Q: What surface of the target does this antibody Fv cover?

A: A loop and its neighbouring helices on a hemerythrin-like domain-containing protein from Thalassotalea marina. All structures and changes in binding here are computed, not measured.

Q: Here is the target: MLFKLVNMNKILYWISYMSLINNYFSVDHQKLDCLFEAFISHRTKGDDNGYNYFQLFHKGLIQHIEWEEKILFPFIENLVPMSQGPTSVMCEEHGQIKVLLEIIDHKLASQFNGEILEITQLTTILAAHNLKEENVLYPMIDNNINQAQRAEIFSEMELLQQTKRA

And the starting binder: VH: EVQLVESGAEVVKPGASVKMSCKASGYTFTNWIMHWIKQTPGQGLEWIGAIYPKNGKTSYTQKFKVKATLTSDKSSSTAYMQLSSLTSEDSAVYFCARGGPITWGSMGYWGQGTSVTVSS VL: DIVMTQSPASLTVSLGQRATISCRASKSVYLWEQYFLHWYQQRPGQPPKLLIYLASNLESGVPARFNGSGSGTDFTLNIHPVEEEDAATYYCQHSYSDPVTFGSGTKLEIK

Modelled complex:
């Protein structure tokens, strides 16, 4: 009986954890980090496949930012007290990240062989940015929405992604 | 550079209304909330409320919900506060302030203040 | 509404000494591992100026002689060494919830 109850509680915890905003978006950060690490590994070897990983990372990060700015941020900005809204900093940092992504993509596409200083700049701003989201923003959102609201957010994210494929 | 420039001093009679402005520059106006704060001469600071220009959402201290109305104009990057049914208790300096970069509740940039004097 | 209680109401400090200003919140302002408590300086005839945000973080351009600390409901602003330009009124403010509220202020004078 106790073993069954413990296993059921772990299953329920896992399902609840996987449906949270913090879990989904933090896992997406990890997926993007893996793509970026693959890019760096191949570039260090002088392997042409490095640019393909950067392109996947770039496209994935733009989608991640778009989900946040078009769906997640507006949704929570209508629900939380005005005193607690930290999203303007995130949007400004998104702008800086997008500029760095474009510069890096252009240099890689032109087969620039020198040191790309913008890679270090991107790594620095993105690491700090993601920690603020994971430690503050995403938990704040999860603490202020219910299951129906979470389902609505994920539904809109799916629709946004489908529109871009068309 | 971030700047908040408030409208000029007002001398008004009891029972009147006044509408003051706060013109913002040096940042993306719609992305940041604007706070409004009352300071009575020789007294402390009272938060009146705030507006989020992106969507027009407002929040007020209960005391000011009937007294004050916050609006904004995205095209001119200007926030407004209207005070109605003025009494001598409304004589004060009124500040606009923009929320801070880490949390909106910290107020890193302030206007110069608008003085309102209600006299018979 | 959260009540912010400052003490003392006024304080006179000799040049070069330490000024200590206390602020107490009527309930916790702790959320997501941060204290939503801020400090402002207001010189006569000027708007308030943000000094410290989230209890202990120094705002850009503020001298290192300003220091914020505290936990729970009790917070402190320290100024050391005190300089002539520090003569002003100091306010604490919470932003844990709406409405935000300010302390009643502490007037610092330099002798």
């Amino acid at each position: 009986m106790l073993f069954k109850l413990v296993n059921m509680n772990k299953i329920l915890y896992w399902i609840s954890y996987m449906s949270l905003i913090n879990n989904y978006f933090s896992v997406d950060h990890q997926k993007l980090d893996c793509l970026f690490e693959a890019f760096i590994s191949h570039r260090t070897k002088g392997d042409d496949n490095g640019y393909n990983y950067f392109q996947l990372f770039h496209k994935g990060l733009i989608q991640h930012i778009e989900w946040e700015e078009k769906i997640l941020f507006p949704f929570i900005e209508n629900l939380v007290p005005m005193s607690q809204g930290p999203t303007s900093v995130m949007c400004e940092e998104h702008g800086q990240i997008k500029v760095l992504l474009e510069i890096i993509d252009h240099k890689l596409a032109s087969q620039f062989n020198g040191e790309i200083l913008e890679i270090t700049q991107l790594t620095t701003i993105l690491a700090a940015h993601n920690l603020k989201e994971e430690n503050v923003l995403y938990p704040m959102i999860d603490n202020n929405i219910n299951q129906a609201q979470r389902a609505e957010i994920f539904s809109e994210m799916e629709l946004l992604q489908q529109t871009k494929r068309a | 550079e971030v700047q908040l420039v408030e409208s000029g001093a007002e001398v008004v009679k009891p029972g009147a209304s006044v509408k003051m402005s706060c013109k913002a520059s040096g940042y993306t106006f719609t992305n940041w909330i604007m706070h409004w704060i009352k300071q009575t001469p020789g007294q402390g600071l009272e938060w009146i409320g705030a507006i989020y220009p992106k969507n027009g959402k407002t929040s007020y201290t209960q005391k000011f919900k009937v007294k004050a109305t916050l609006t904004s104009d995205k095209s001119s990057s200007t926030a407004y506060m209207q005070l109605s049914s003025l009494t001598s208790e409304d004589s004060a300096v009124y500040f606009c302030a923009r929320g801070g970069p880490i949390t909106w509740g910290s107020m890193g940039y302030w206007g110069q203040g608008t003085s309102v004097t209600v006299s018979s | 509404d959260i009540v912010m209680t400052q003490s003392p109401a006024s304080l006179t400090v000799s040049l070069g000494q330490r000024a200590t200003i206390s602020c107490r919140a009527s309930k916790s302002v702790y959320l997501w591992e941060q204290y939503f408590l801020h400090w402002y300086q207001q010189r006569p005839g000027q708007p308030p100026k943000l000094l410290i945000y989230l209890a202990s973080n120094l705002e850009s351009g503020v001298p290192a002689r300003f220091n914020g600390s505290g936990s729970g409901t009790d917070f402190t602003l320290n100024i050391h060494p005190v300089e002539e330009e520090d003569a002003a009124t100091y306010y604490c403010q919470h932003s844990y919830s709406d409405p935000v509220t300010f302390g009643s202020g502490t007037k610092l004078e330099i002798k």

How are residues labelled?

A: Sequentially along each chain. Binder residues carry HC (heavy chain) or LC (light chain); all others are the target's.

Q: Do HC Asn31→Lys and LC Asp98→Glu make this a better binder?

A: No, a worse one is predicted. They add charge to CDR-H1 and lengthen an acid in CDR-L3. Neither this design nor the start docks convincingly, so contacts cannot say why.

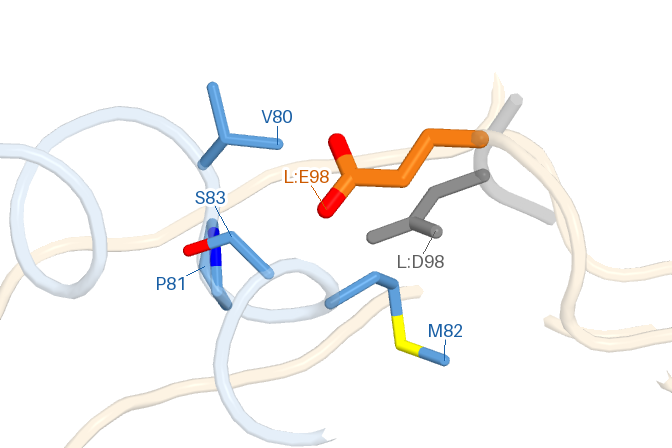
LC Asp98→Glu near Val80 through Ser83, with the old side chain gray, the new orange and target residues blue. Throughout, dashed lines are the polar contacts of just the one model drawn; some don't hold up in repeat predictions, and the text doesn't count them.

Q: Will LC Phe36→Arg, LC Glu59→Gln and LC Tyr96→Lys let it engage the target more strongly?

A: No, less strongly, by prediction. All three light-chain CDRs become more positive, but no dependable binding mode emerges to explain the drop.

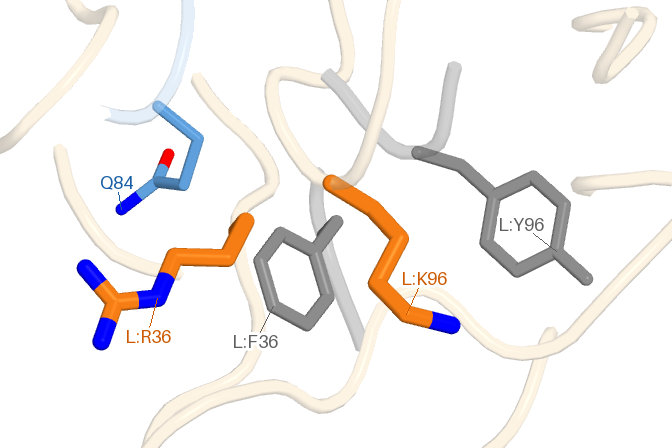
LC Tyr96→Lys and LC Phe36→Arg with Gln84.

Q: Should HC Gly105→Tyr with LC Tyr96→Val be avoided?

A: Yes, predicted binding drops. CDR-H3 gains a ring and CDR-L3 loses one, with the binder's placement still too uncertain to interpret.

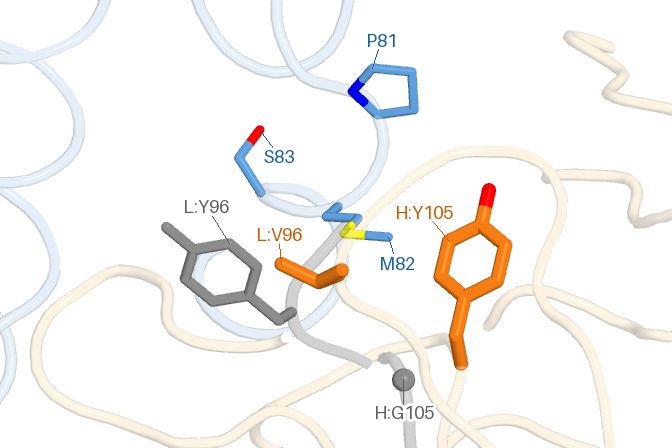
HC Gly105→Tyr and LC Tyr96→Val with Pro81, Met82 and Ser83.

Q: Can you tell me whether HC Trp104→Tyr, LC Trp32→Val and LC Tyr96→Phe improve or worsen binding?

A: They worsen it in the model. Two tryptophans shrink and a hydroxyl goes, but again there are no trustworthy contacts. The start remains the working design.

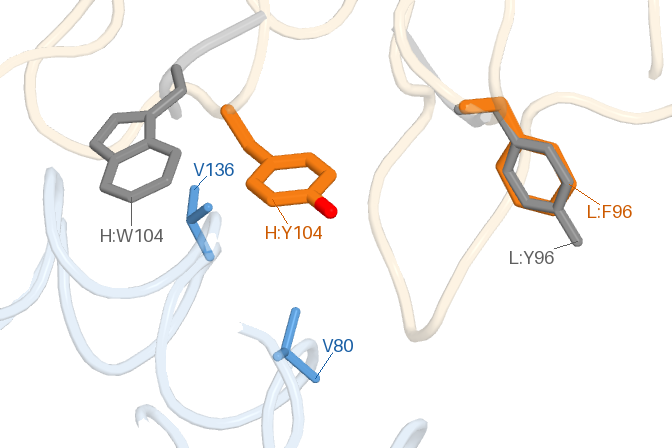
HC Trp104→Tyr and LC Tyr96→Phe with Val80 and Val136.

Q: Do LC Leu31→Tyr and LC Ser97→Thr make a better binder?

A: Yes, a far better one is predicted, and a defined pose appears. In CDR-L1, LC Tyr31 rests against Met140 and hydrogen-bonds to Asn144, while LC Thr97 in CDR-L3 only grazes Pro81. A ring tipped with a hydroxyl plausibly suits that partly greasy, partly polar patch, though neither mutation is tested alone. Both enter the working design.

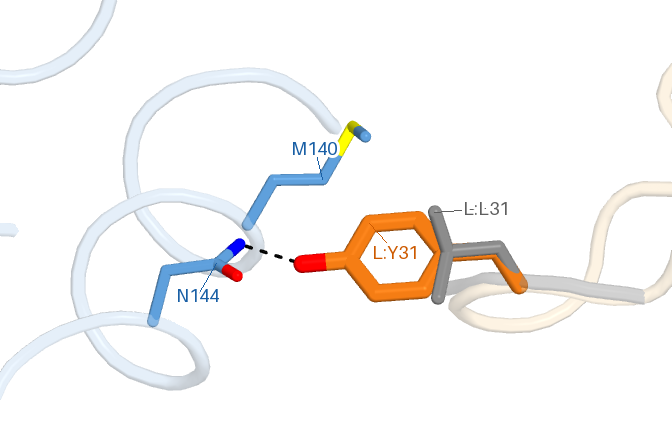
LC Leu31→Tyr with Met140 and Asn144.

Q: Will HC Asn31→His, HC Lys54→Phe and HC Thr103→Tyr strengthen engagement?

A: No, it is expected to be far weaker. In the working design, HC Asn31 hydrogen-bonds to Ser88 and Glu92 and lies against Cys91, which HC Lys54 just brushes. HC Thr103 bonds to Gly85's backbone and packs against Ser88 and Val89. The mutant has no reliable pose, perhaps because rings crowd places where small polar residues fit.

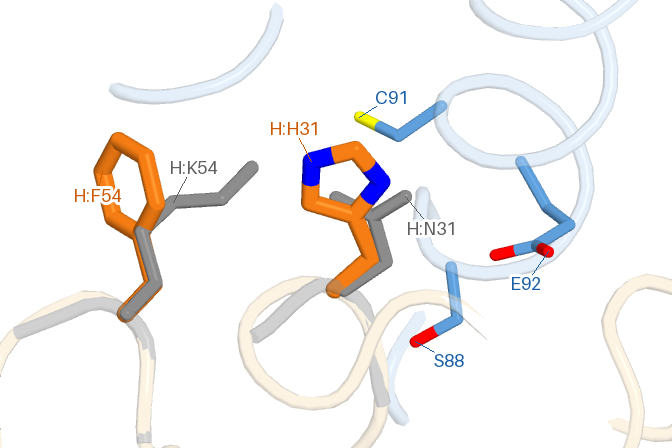
HC Asn31→His and HC Lys54→Phe with Ser88, Cys91 and Glu92.

Q: Should HC Thr103→Arg with LC Tyr96→Phe be avoided?

A: Yes, computed binding drops sharply and the docking becomes uncertain. LC Tyr96 bonds to Gln84 through its own backbone, which phenylalanine could also do. That points tentatively to arginine being too bulky to replace HC Thr103 beside Gly85.

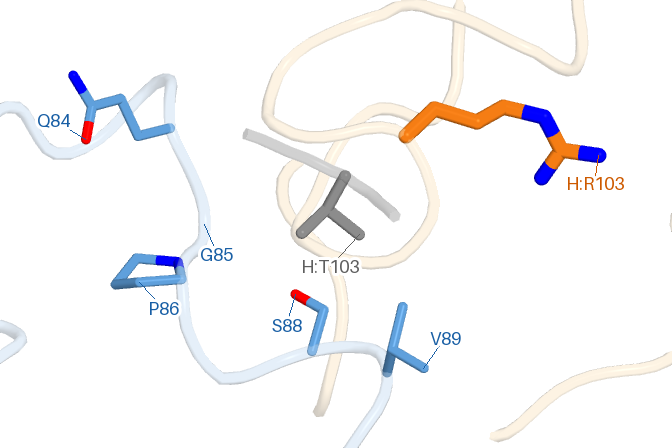
HC Thr103→Arg with Gly85, Ser88 and Val89.

Q: Do HC Pro101→Asp, LC Phe36→Arg and LC Tyr96→Thr improve or worsen binding?

A: They improve it greatly in the prediction. HC Pro101 in CDR-H3 hardly reaches Val89, whereas aspartate nestles against Thr87, Ser88 and Val89, hydrogen-bonding to the backbone of the last two. Backbone NH groups near a helix's start are natural partners for a carboxylate. LC Arg36 keeps phenylalanine's packing on Gln84 and adds a hydrogen bond, while LC Thr96 preserves the backbone bond there.

The pose shifts, bringing HC Ile33 and HC Tyr52 onto Pro86 and HC Ile102 onto Val80, while HC Thr103 loses its Gly85 bond. The credit cannot be divided, and all three mutations join the working design.

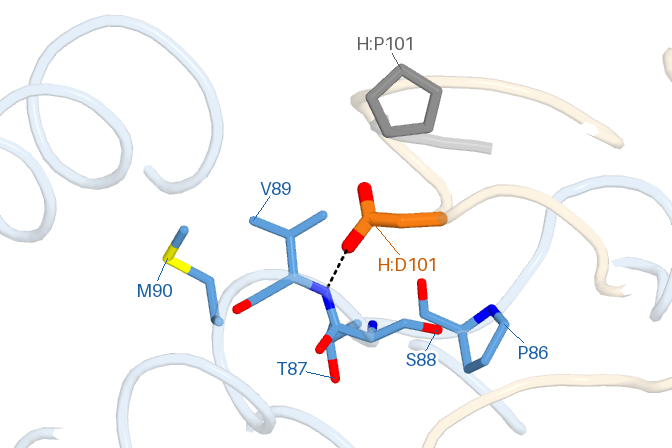
HC Pro101→Asp with Thr87, Ser88 and Val89.

Q: Do LC Tyr31→Ala and LC Ser95→Asp make a better binder?

A: No, a far worse one is predicted. LC Tyr31 now covers Val80, Pro81 and Gln84, and alanine holds none of them. LC Ser95 makes backbone bonds to Ser83 and Gln84; aspartate keeps only the latter. Some packing on Pro86 also disappears. Both the missing ring and the lost hold on Ser83 probably contribute.

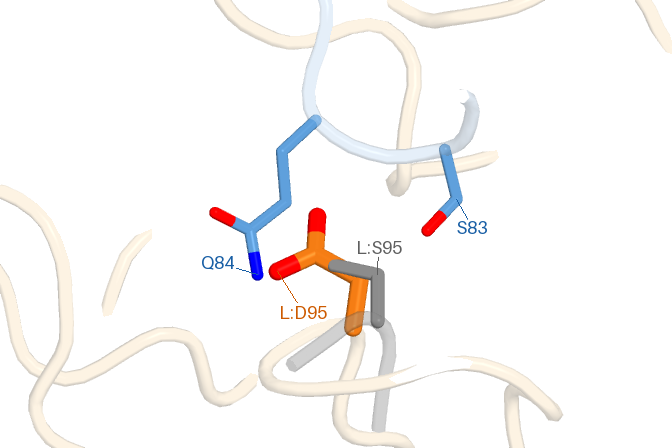
LC Ser95→Asp with Ser83 and Gln84.

Q: Will HC Ile102→Val and LC Tyr31→His let it engage more strongly?

A: No, much less strongly, the model suggests, with no settled pose. HC Ile102 packs against Val80, Pro86 and Met140 and pairs backbone to backbone with Pro86. Valine is shorter and histidine more polar than what they replace, so both may cover the greasy surface around Val80 poorly.

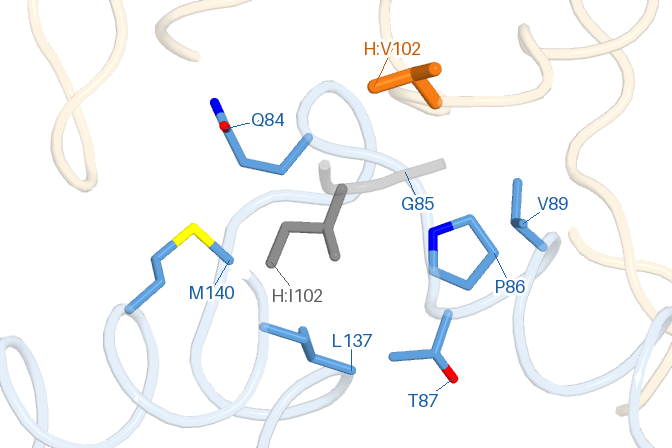
HC Ile102→Val with Pro86, Leu137 and Met140.

Q: Should HC Tyr27→Phe with HC Trp104→Tyr be avoided?

A: Yes, predicted binding drops. Either ring at HC 27 only skims Glu92. HC Trp104, however, spreads across Val89, Met90, Lys132 and Val136, while tyrosine merely brushes Gln84 and Gly85. Losing the broad indole is the likelier cause.

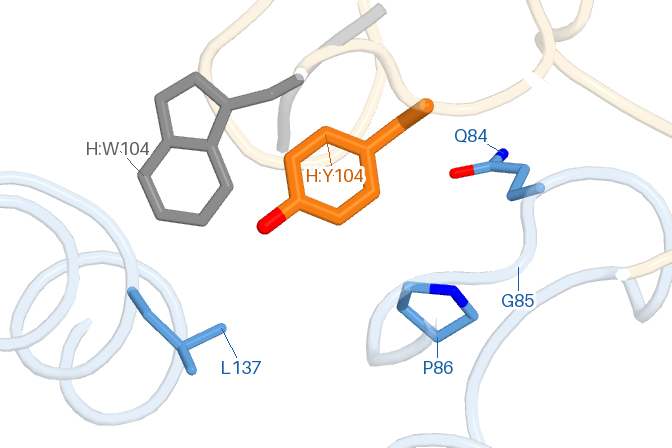
HC Trp104→Tyr with Gln84, Gly85 and Pro86.

Q: Can you tell me whether LC Tyr31→Phe and LC Arg36→Leu help or hurt?

A: They hurt computed binding. Phenylalanine keeps tyrosine's contacts with Val80, Pro81 and Gln84. Leucine still touches Gln84 but cannot supply arginine's hydrogen bond, which may explain the decline. The pose also moves, taking HC Ile33 and HC Tyr52 off Pro86.

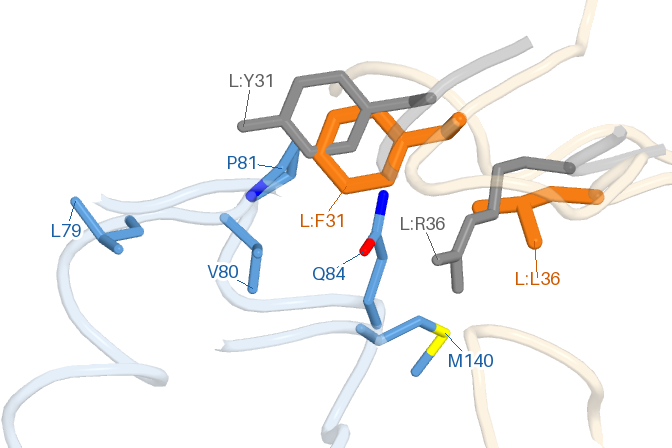
LC Tyr31→Phe and LC Arg36→Leu with Val80, Pro81 and Gln84.

Q: Do HC Thr28→Tyr, LC Glu33→Arg and LC Ser95→His make a better binder?

A: No, a much worse one is expected. HC Thr28 hydrogen-bonds to Glu92, and LC Glu33 bonds to Asn143 while touching Met140; neither replacement keeps a stable contact. LC His95 still touches Ser83 but loses serine's backbone bonds as the binder shifts. Larger side chains seem to disrupt these polar anchors.

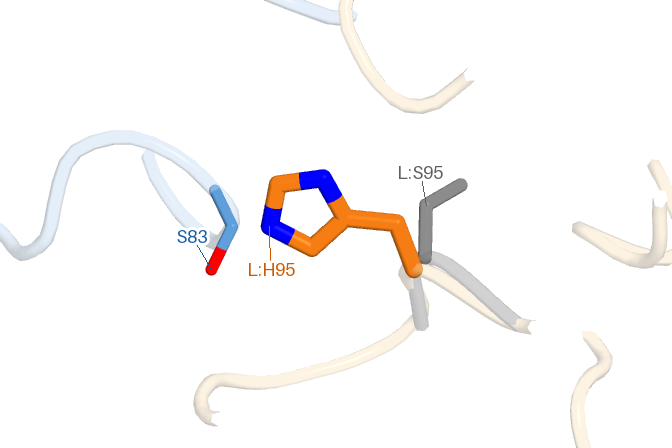
LC Ser95→His with Ser83.

Q: Will HC Asp101→Pro, LC Tyr31→Leu and LC Glu33→Gln tighten engagement?

A: No, it is predicted to loosen greatly. Proline cannot make aspartate's bonds to Ser88 and Val89, leucine retains only Gln84 of tyrosine's partners, and glutamine leaves Met140 and Asn143 to graze Asn135. The pose shifts and HC Ile102 lets go of Val80 and Pro86. The two reversions fit the earlier gains without isolating either.

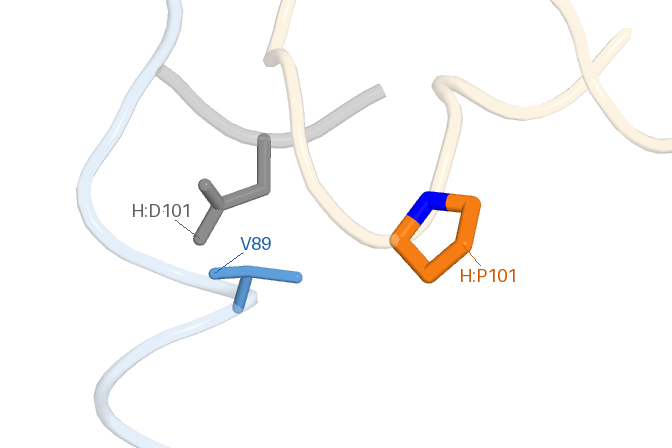
HC Asp101→Pro with Val89.

Q: Should HC Thr28→Ile, LC Arg36→Gly and LC Asp98→Asn be avoided?

A: Yes, modelled binding falls steeply, leaving no credible pose. The original side chains hydrogen-bond to Glu92, Gln84 and Ser83, respectively. Isoleucine and glycine lack the necessary polar groups and asparagine lacks the charge, so several anchors probably weaken together.

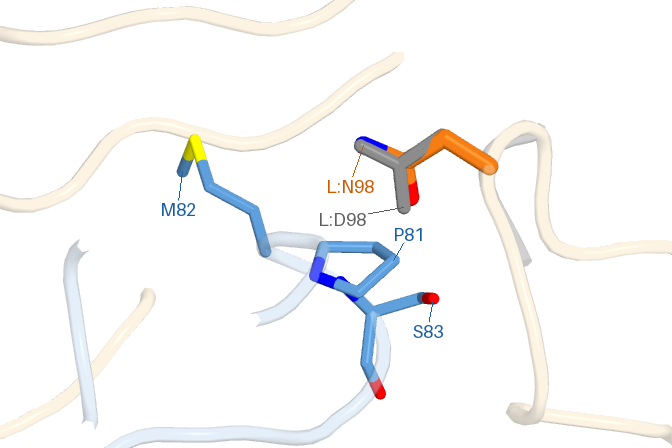
LC Asp98→Asn with Pro81, Met82 and Ser83.

Q: Do HC Lys54→Val and LC Asp98→Arg improve or worsen binding?

A: They worsen it greatly in the prediction, and the pose becomes unreliable. HC Lys54 scarcely meets Cys91, whereas LC Asp98 bonds to both the backbone and side chain of Ser83. Replacing that short acceptor with a long, positive donor is the likelier problem.

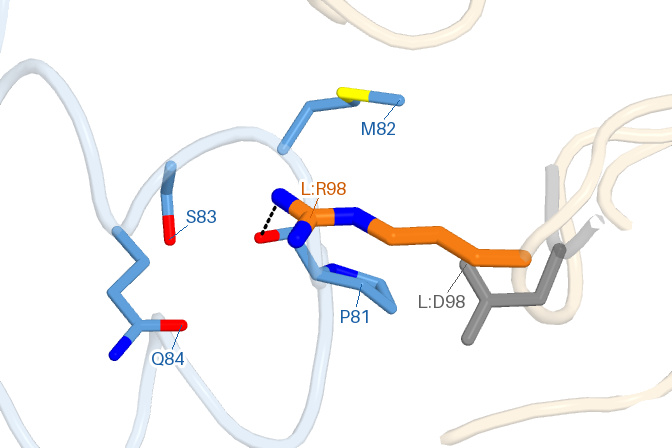
LC Asp98→Arg with Met82, Ser83 and Gln84.

Q: Which design comes out best overall?

A: The working design carrying HC Pro101→Asp, LC Leu31→Tyr, LC Phe36→Arg, LC Tyr96→Thr and LC Ser97→Thr. It is predicted to bind far better than the start, with a confidently modelled interface.

Its sequence is: VH: EVQLVESGAEVVKPGASVKMSCKASGYTFTNWIMHWIKQTPGQGLEWIGAIYPKNGKTSYTQKFKVKATLTSDKSSSTAYMQLSSLTSEDSAVYFCARGGDITWGSMGYWGQGTSVTVSS VL: DIVMTQSPASLTVSLGQRATISCRASKSVYYWEQYRLHWYQQRPGQPPKLLIYLASNLESGVPARFNGSGSGTDFTLNIHPVEEEDAATYYCQHSTTDPVTFGSGTKLEIK

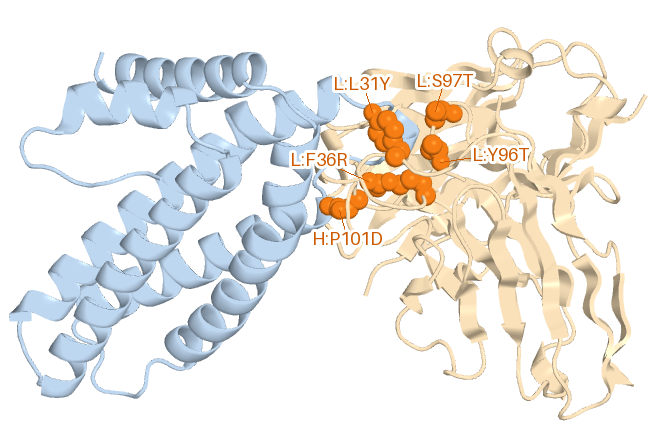
The whole final complex, with the target pale blue, the binder pale orange and the mutated side chains as orange spheres.

Q: What does this target want from a binder?

A: The predictions favor hydrogen bonds along the Val80 to Thr87 loop and the helix after it. Aspartate at HC 101 meets the backbone of Ser88 and Val89, LC Arg36 holds Gln84, and LC Ser95 and LC Asp98 hold Ser83. At the edges, HC Thr28 and HC Asn31 bond to Glu92, and LC Glu33 to Asn143.

They also favor substantial nonpolar cover: an aromatic ring at LC 31 over Val80 and Pro81, isoleucine at HC 102 against Pro86 and Met140, and tryptophans at HC 104 by Val89 and Val136 and at LC 32 by Ile76 and Met140.

They argue against shrinking those side chains, removing the polar anchors, or adding bulk at HC 28, HC 103, LC 95 or LC 98. Because the mutations always come in groups, each preference is an inference, and context may matter: LC Phe36→Arg appears in both an unsuccessful design and the best one.